# Reading a nanobody interface with a DUF3942 protein, mutation by mutation

The target is a DUF3942 domain-containing protein: MKKVDFRFEFTTKLKEYLDDEKDEKIIKDGHRDVIFHYLYALETEIGVVKNPNFTFFASGRRSHIVLENVEFKTEVNVKSNIIEITKIVDNVAIPLDTIVAKDRELFALGRNEKFSVQILEQYLFDTFGEKLGLK

The starting binder is a nanobody, numbered sequentially rather than by an antibody scheme: QVQLVESGGGLVQPGGSLRLSCAASGFTFDYYLMTWVRQAPGKGPEWIATILFKGDAFYADSTKGRFTISRDNAKNTLYLQMTSLKPEDTALYYCARAFYYSNGKFGEDYRGPGTQVTVSS

Co-folded model of the target and the binder:
């Protein structure tokens, strides 16, 4: 290893190893780029909804979908570097899952598998499936 | 704490141009939608434009084609390029942190103090 190559390689690898912000970035980018993106696209496919019993909120760090007494929430918890997934029925919160950063990827702890859009769809089915007659 | 500080307003002749800037701090800028809203004297607030995280933009009919919203995530800055300005564009222009809600509409959860734009001969 040449002297110049070693210094560059060492400092580069050390910075990668010491990147304390990597999990935070994975979690925040995951909510912004996967969860927000999916939910935004889903809502735009529904079209114009004037029913006051349906509300939809989404941002890069949290979302909240309300249909009458049933609600679905996602939220980045910055203190713990997780995404919390919550169902709410009659104002009672029921945790559905916790998404963490694992091996530089989003991981759904409650399902013990890599997070995916299909899992997000399963959360929505778990939340609204009965109300919409899909169960 | 969230801070949004607008600048670049002023007096301009009809047909003129201005570029407004909004400096953001106290939050992770590129994880938020951003919006420009204006309020003319004696009127309610009017949504102008919203920009998504990576630059896709939506505009009110009243300013579409004349105003351009943009963002520089590396500098935590939101911009509004205004052209073909008219007397009816006279208003206090606010930068706001935004969110999406149904039917293609955007709300805000934090707004800056605004910068005055006056279009007059």
């Amino acid at each position: 290893m040449k002297k110049v190559d070693f210094r560059f390689e060492f400092t580069t690898k050390l910075k990668e190893y010491l990147d304390d912000e990597k999990d935070e970035k994975i979690i925040k980018d995951g909510h912004r780029d996967v969860i927000f993106h999916y939910l935004y696209a889903l809502e735009t496919e529904i079209g114009v909804v004037k029913n006051p019993n349906f509300t939809f909120f989404a941002s890069g760090r949290r979302s909240h979908i309300v249909l009458e007494n049933v609600e679905f929430k996602t939220e980045v918890n910055v203190k713990s570097n997780i995404i919390e997934i919550t169902k709410i029925v009659d104002n009672v919160a029921i945790p559905l899952d916790t998404i963490v950063a694992k091996d530089r990827e989003l991981f759904a702890l409650g399902r013990n598998e890599k997070f995916s859009v299909q899992i997000l769809e399963q959360y929505l089915f778990d939340t609204f499936g009965e109300k919409l007659g899909l169960k | 704490q969230v801070q949004l500080v607008e600048s670049g307003g002023g007096l301009v002749q009809p047909g003129g141009s201005l570029r407004l800037s909004c400096a953001a701090s106290g939050f992770t800028f590129d994880y938020y939608l951003m919006t420009w809203v204006r309020q003319a004297p004696g009127k309610g607030p009017e949504w102008i434009a919203t920009i998504l995280f990576k630059g896709d933009a939506f505009y009110a009919d009243s300013t579409k084609g004349r105003f351009t919203i943009s963002r520089d995530n590396a500098k935590n800055t939101l911009y509004l390029q205004m052209t073909s300005l008219k007397p009816e564009d006279t208003a206090l222009y606010y930068c706001a942190r935004a969110f999406y809600y149904s039917n293609g509409k955007f709300g805000e959860d934090y707004r800056g103090p605004g910068t005055q734009v006056t279009v007059s001969s």

All structures and binding effects described here are computed predictions, not measurements.

## Y31N

What happens when the binder's Y31, in CDR1, becomes a smaller asparagine?

Result: The mutation is predicted to be harmful, and the starting design remains the current lead. Y31 lies against target K28, D29 and R32 and hydrogen-bonds to D29. Asparagine may be too short to do the same, though the variant yields no reliable model to check.

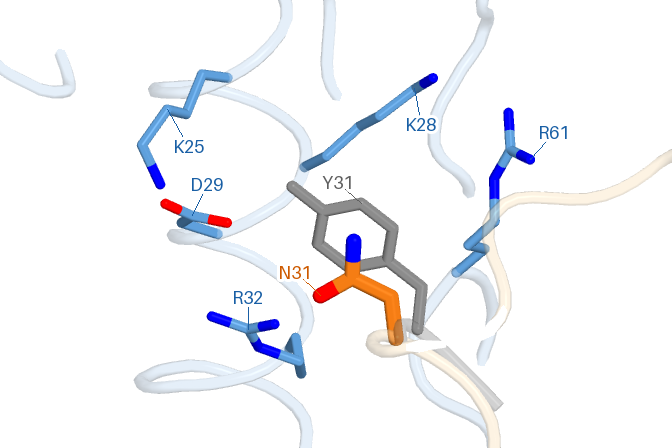
Y31N laid onto the earlier pose near target K25, K28, D29, R32 and R61, with the old side chain gray, the new one orange and target residues blue. Here and below, any dashes link polar atoms that lie close in one sampled model; the discussion ignores those that don't recur across predictions.

## Y100W

How does a larger ring, tryptophan, fare at binder position 100 in CDR3?

Result: Y100W is expected to reduce affinity and is dropped. The tyrosine contacts target Y40, E43 and F56, hydrogen-bonds to E43, and pairs its backbone with that of A58. The variant's placement is uncertain, but tryptophan's extra bulk and missing hydroxyl are plausible liabilities.

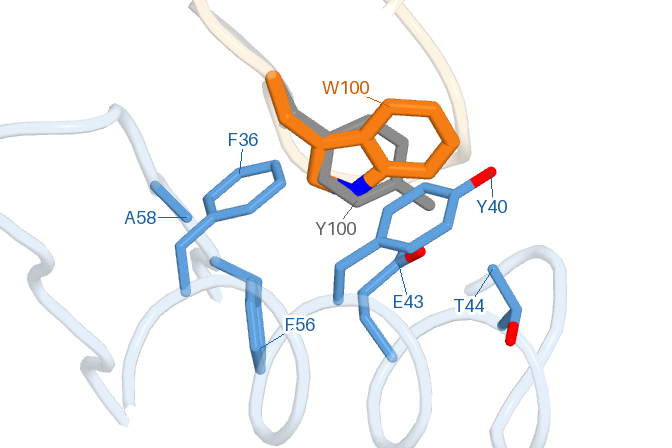
Y100W among target F36, Y40, E43, T44, F56 and A58.

## Y31D

What does a negatively charged aspartate do in place of binder Y31?

Result: It is predicted to be helpful, and this design becomes the current lead. The tyrosine's contacts give way to a salt bridge with target R32, while binder D30 loses its own salt bridge and backbone hydrogen bond to that arginine. Since the similarly sized asparagine fares poorly, the benefit probably comes from charge.

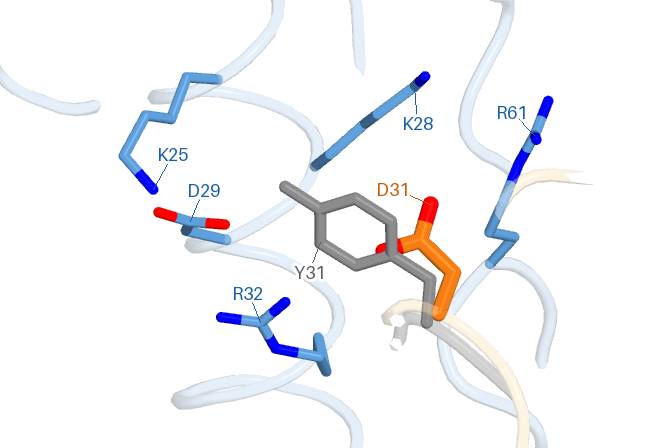
Y31D beside target K25, K28, D29, R32 and R61.

## K54M

What if the binder's K54, in CDR2, becomes an uncharged methionine?

Result: Affinity is expected to fall sharply, so the lysine stays. K54 sits near the target's positive R32, and removing a like charge might seem attractive. Yet the methionine variant has no dependable bound structure, and the lysine's contacts do not explain the loss.

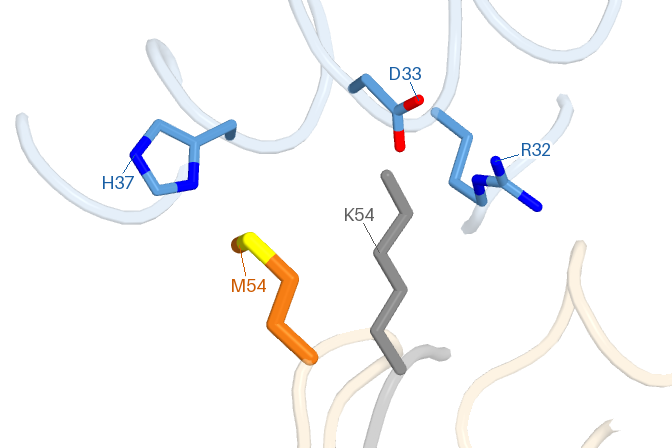
K54M near target R32, D33 and H37.

## F99M and N103D

How does the binder's CDR3 respond to methionine at 99 together with aspartate at 103?

Result: The pair is predicted to be very harmful, and neither is kept. In the current lead, F99 rests on target F57, while N103 touches target V48 and hydrogen-bonds to the V49 backbone. N103's own backbone bonds to target E43, so an aspartate there might face repulsion. With no trustworthy model and both positions changed, blame cannot be assigned.

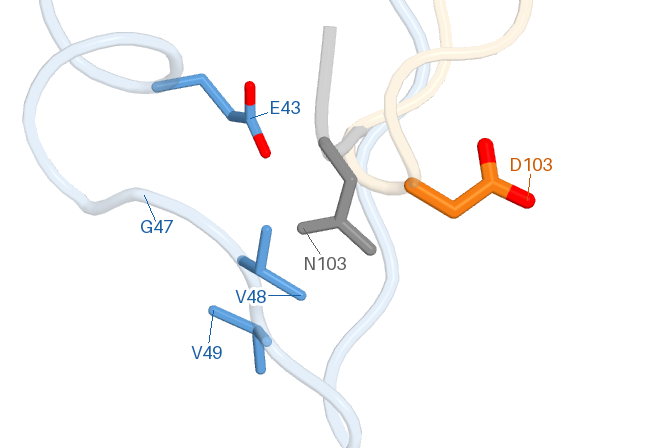
N103D laid onto the earlier pose, with target E43, G47, V48 and V49.

## F99P

What comes of putting proline, which restricts the backbone, at binder position 99?

Result: F99P is predicted to be harmless but no improvement, leaving the current lead unchanged. Packing against target F57 gives way to a light touch on S59 and G60, and the binder shifts. Its L52 gains contact with target F36 and Y40, and its D30 regains a backbone hydrogen bond to target R32. Meanwhile binder Y100 loses its hold on target Y40 and E43, so gains and losses may cancel.

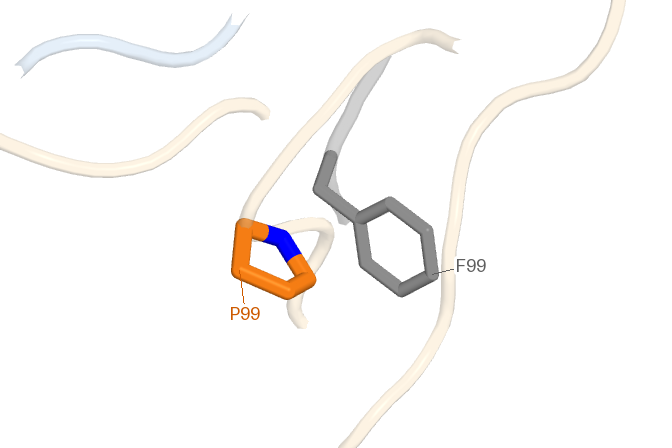
F99P with the old binder laid onto the new pose and no target residue close enough to draw.

## N103L

What is the effect of replacing binder N103 alone with nonpolar leucine?

Result: This is expected to reduce affinity greatly, and N103 stays. Leucine resembles asparagine in shape, but its side chain cannot hydrogen-bond to the backbone of target V49. That loss is a reasonable suspect, although the variant cannot be placed with confidence.

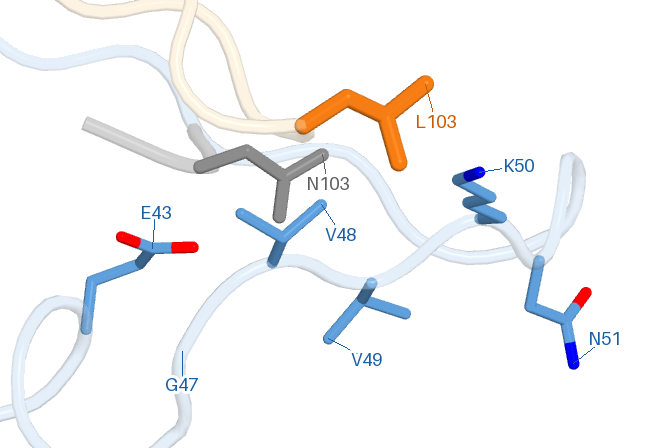
N103L alongside target E43, G47, V48, V49, K50 and N51.

## F58K

How does lysine compare with phenylalanine at binder position 58, in CDR2?

Result: F58K is expected to enhance affinity and joins Y31D in the current lead. Both side chains only graze target Y40, so the benefit may be indirect. Elsewhere, binder D31 now meets target K28, and binder L52 meets target Y40. Binder S102 exchanges contact with target E43 for a hydrogen bond to the F56 backbone.

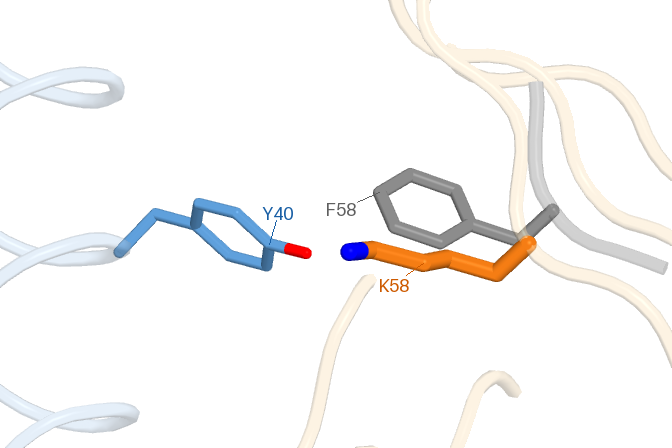
F58K next to target Y40.

## F53Y

What does adding a hydroxyl to the binder's F53, in CDR2, do?

Result: The change is predicted to be harmful and is not carried forward. Tyrosine keeps the ring's contacts with target R32, F36 and G60 and adds a hydrogen bond to the G60 backbone. The contacts alone do not explain the outcome. Perhaps stripping water from the hydroxyl costs more than the new bond returns.

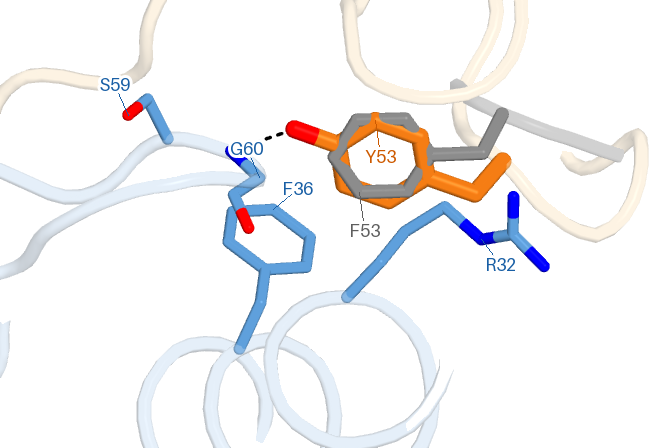
F53Y with target R32, F36, S59 and G60.

## D30A

What follows from trimming the binder's D30, in CDR1, to alanine?

Result: Predicted affinity is about the same, and the current lead keeps D30. Either residue only brushes target R32. With binder D31 supplying the salt bridge, the neighboring acid appears dispensable.

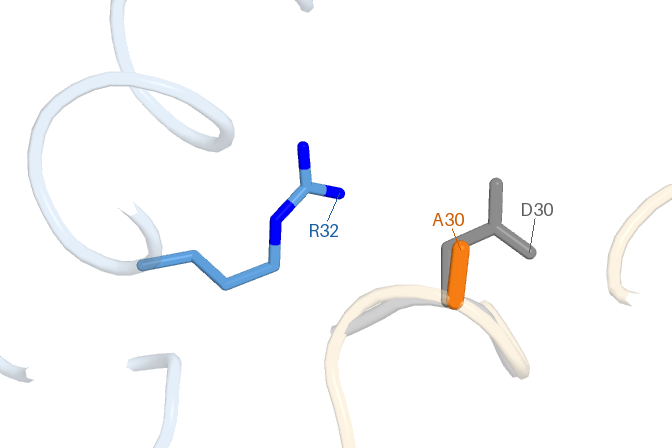
D30A near target R32.

## N103V

How does a short, branched valine do at binder position 103?

Result: N103V is expected to reduce affinity, so it is set aside. Valine retains the backbone hydrogen bond to target E43 and the contact with V48, but loses both packing and hydrogen bonding with V49. Binder D31 also loses touch with target K28. Together with the leucine design, this suggests that the asparagine's polar amide matters.

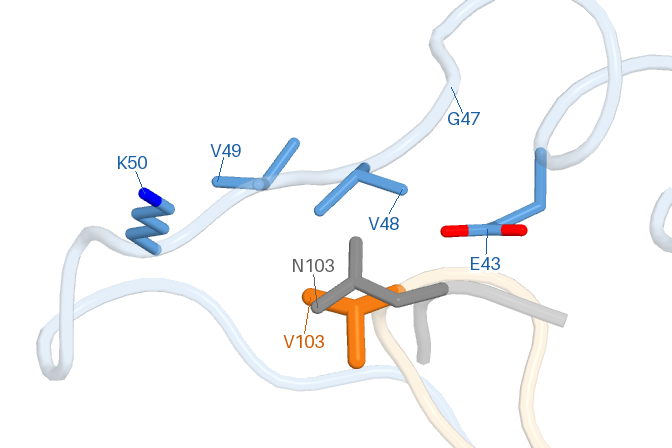
N103V beside target E43, G47, V48, V49 and K50.

## F99P and Y101F

What happens when proline at binder position 99 is combined with phenylalanine at 101, also in CDR3?

Result: The combination is predicted to be helpful, and both mutations enter the current lead. The binder shifts, and the loop's roles change. Where Y101 only skimmed target F56 and F57, F101 nestles against F36, Y40, E43, F56 and A58, with a backbone-to-backbone hydrogen bond to A58.

P99 barely reaches target S59 and G60, while binder Y100 takes over the contact with target F57 and adds S59. Binder K54 gains contact with target D33. In CDR1, T28 loses a hydrogen bond to target K28, and D31 leaves both K28 and the like-charged target D29. F99P alone is neutral in an earlier design, but Y101F is not tested alone, so the credit belongs to the pair.

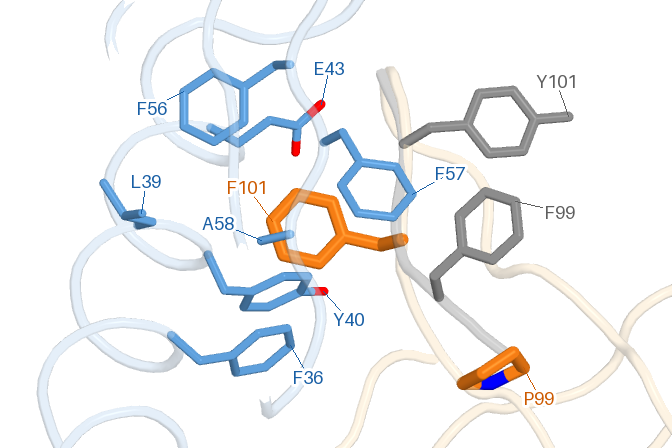
Y101F and F99P with target F36, L39, Y40, E43, F56, F57 and A58.

## Y100Q and F101T

What if the binder's adjacent rings at 100 and 101 become glutamine and threonine?

Result: A large drop in affinity is expected, and the current lead stands. Y100 covers target F57 and S59, and F101 occupies the patch around target F36, Y40 and F56. Polar replacements probably suit these largely aromatic surfaces poorly. No convincing complex emerges, however, and the effects of the mutations cannot be separated.

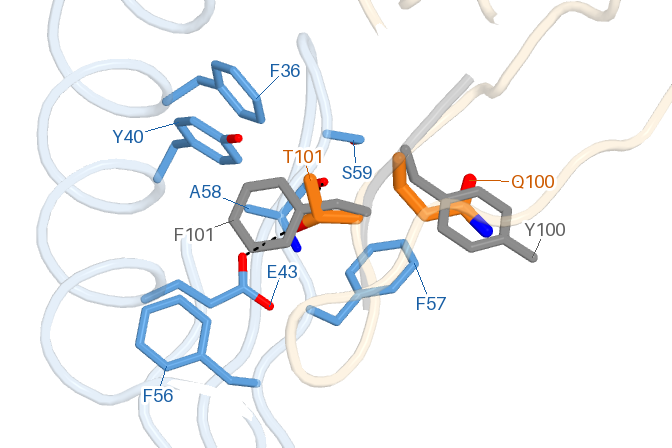
F101T and Y100Q among target F36, Y40, E43, F56, F57, A58 and S59.

## F101H

How does histidine, a more polar ring, compare with the binder's F101?

Result: It is predicted to be strongly harmful and is discarded. Its binding arrangement is unresolved, but phenylalanine's contacts with target F36, Y40 and F56 suggest a site that prefers a nonpolar partner. A ring alone is apparently not enough.

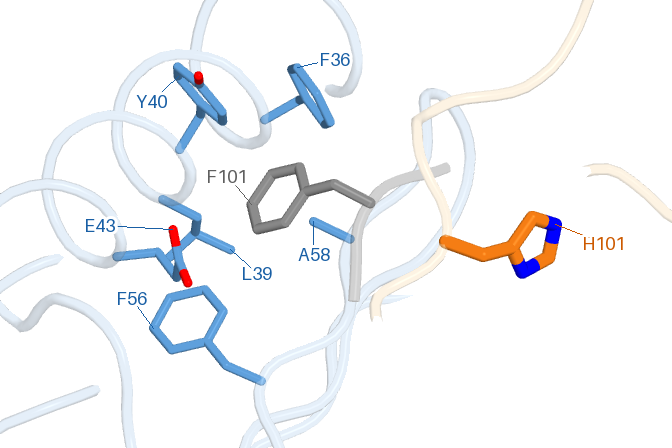
F101H laid onto the earlier pose, with target F36, L39, Y40, E43, F56 and A58.

## F53V

What does a smaller hydrophobic residue, valine, do at binder position 53?

Result: F53V is expected to reduce affinity substantially, so phenylalanine remains. Its ring spans target R32, F36 and G60, a reach that valine probably lacks. The variant gives no reliable structure to confirm this.

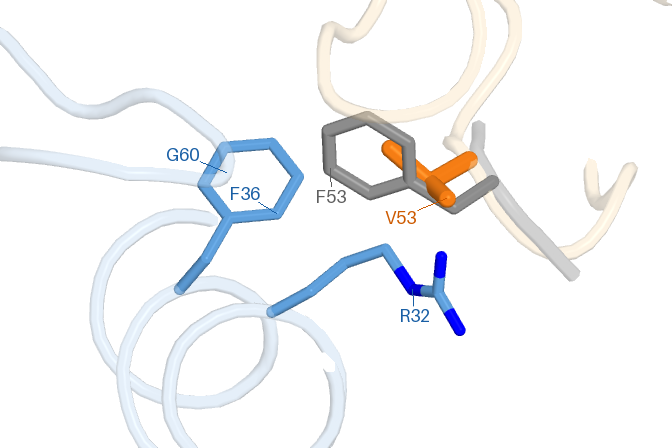
F53V near target R32, F36 and G60.

## F53D and K54R

How does the binder fare with aspartate at 53 and arginine at 54?

Result: Together they are predicted to be very harmful, and neither is adopted. D53 forms a salt bridge with target R32 and a hydrogen bond to H37, but gives up F36 and G60 and sits near the negative D33. R54 contacts target D33 and H37 and bonds to the D33 backbone, yet lacks the lysine's salt bridge to D33.

Binder L52 gains contact with target H37, while binder S102 loses target F57. The new polar bonds may fail to repay the lost ring packing and lysine salt bridge, though neither mutation is isolated here.

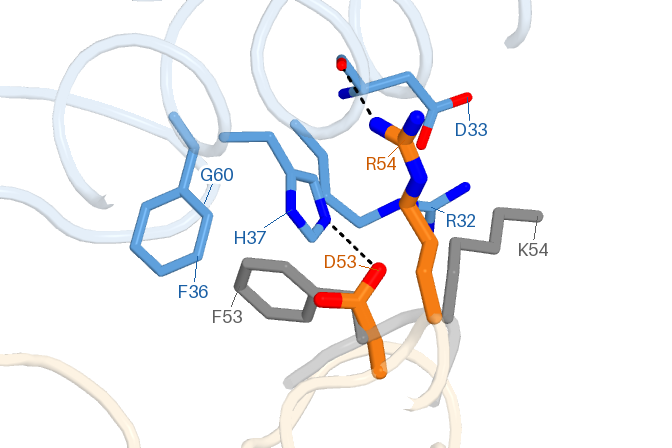
F53D and K54R with target R32, D33, F36, H37 and G60.

## F101V

What does valine do in place of the binder's F101?

Result: F101V is expected to enhance affinity, and this design becomes the current lead. Valine keeps the contacts with target F36, Y40 and A58, along with the backbone hydrogen bond to A58. It gives up target E43 and F56, and binder S102 loses contact with target F57. These losses do not explain the gain, but a compact nonpolar side chain may fit with less strain.

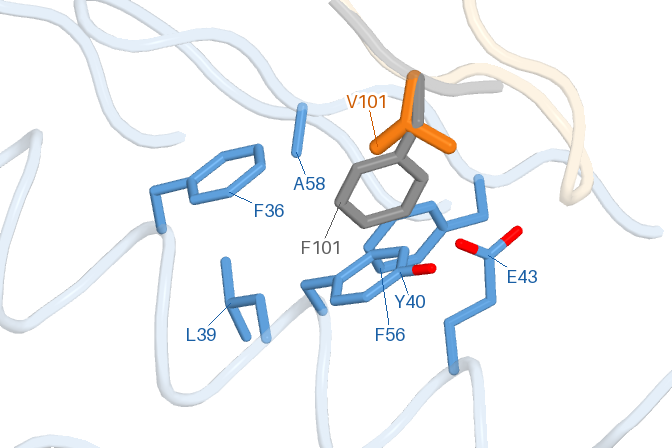
F101V among target F36, L39, Y40, E43, F56 and A58.

## The resulting nanobody

The best design in this ranked series carries Y31D, F58K, F99P and Y101V relative to the start. It is predicted to bind far better than the starting design, with moderate confidence in the modelled interface.

Its sequence is: QVQLVESGGGLVQPGGSLRLSCAASGFTFDDYLMTWVRQAPGKGPEWIATILFKGDAKYADSTKGRFTISRDNAKNTLYLQMTSLKPEDTALYYCARAPYVSNGKFGEDYRGPGTQVTVSS

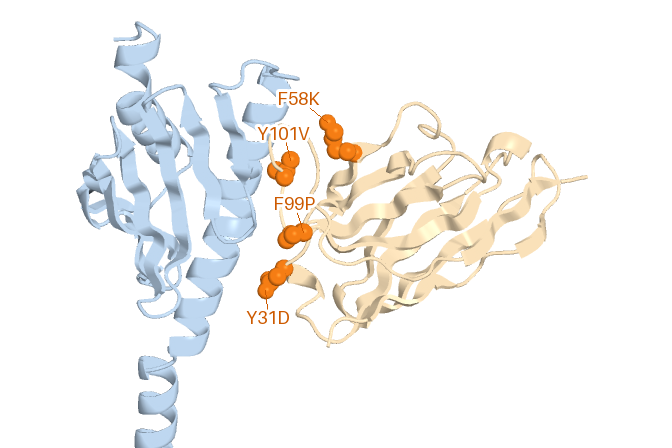
The whole final complex, with the target pale blue, the binder pale orange and side chains that differ from the start as orange spheres.

## What this target wants from a binder

The predictions favor nonpolar cover for the target's helical F36 and Y40, supplied by binder L33, L52, F53, V101 and F106. At binder position 53, phenylalanine outranks both valine and tyrosine. At 101, compact, hydrophobic valine does best among the residues tried.

Along the target's strand, the favored design combines packing with backbone hydrogen bonds. With proline at 99, binder Y100 lies on target F57 and the adjoining S59, and binder V101 pairs with target A58. Binder S102 and N103 bond to the backbone of target F56, while the backbones of binder N103 and G104 bond to target E43.

Among charged residues, the predictions favor aspartate at binder position 31, bridging to target R32 and R61, and lysine at 54, beside target D33. Lysine is also preferred to phenylalanine at binder position 58 despite little direct contact, and position 30 tolerates alanine.

They argue against methionine at 54, leucine or valine at 103, histidine at 101, and making 100 and 101 both polar and nonaromatic. An added hydrogen bond or salt bridge does not by itself raise predicted affinity, especially where it replaces nonpolar packing.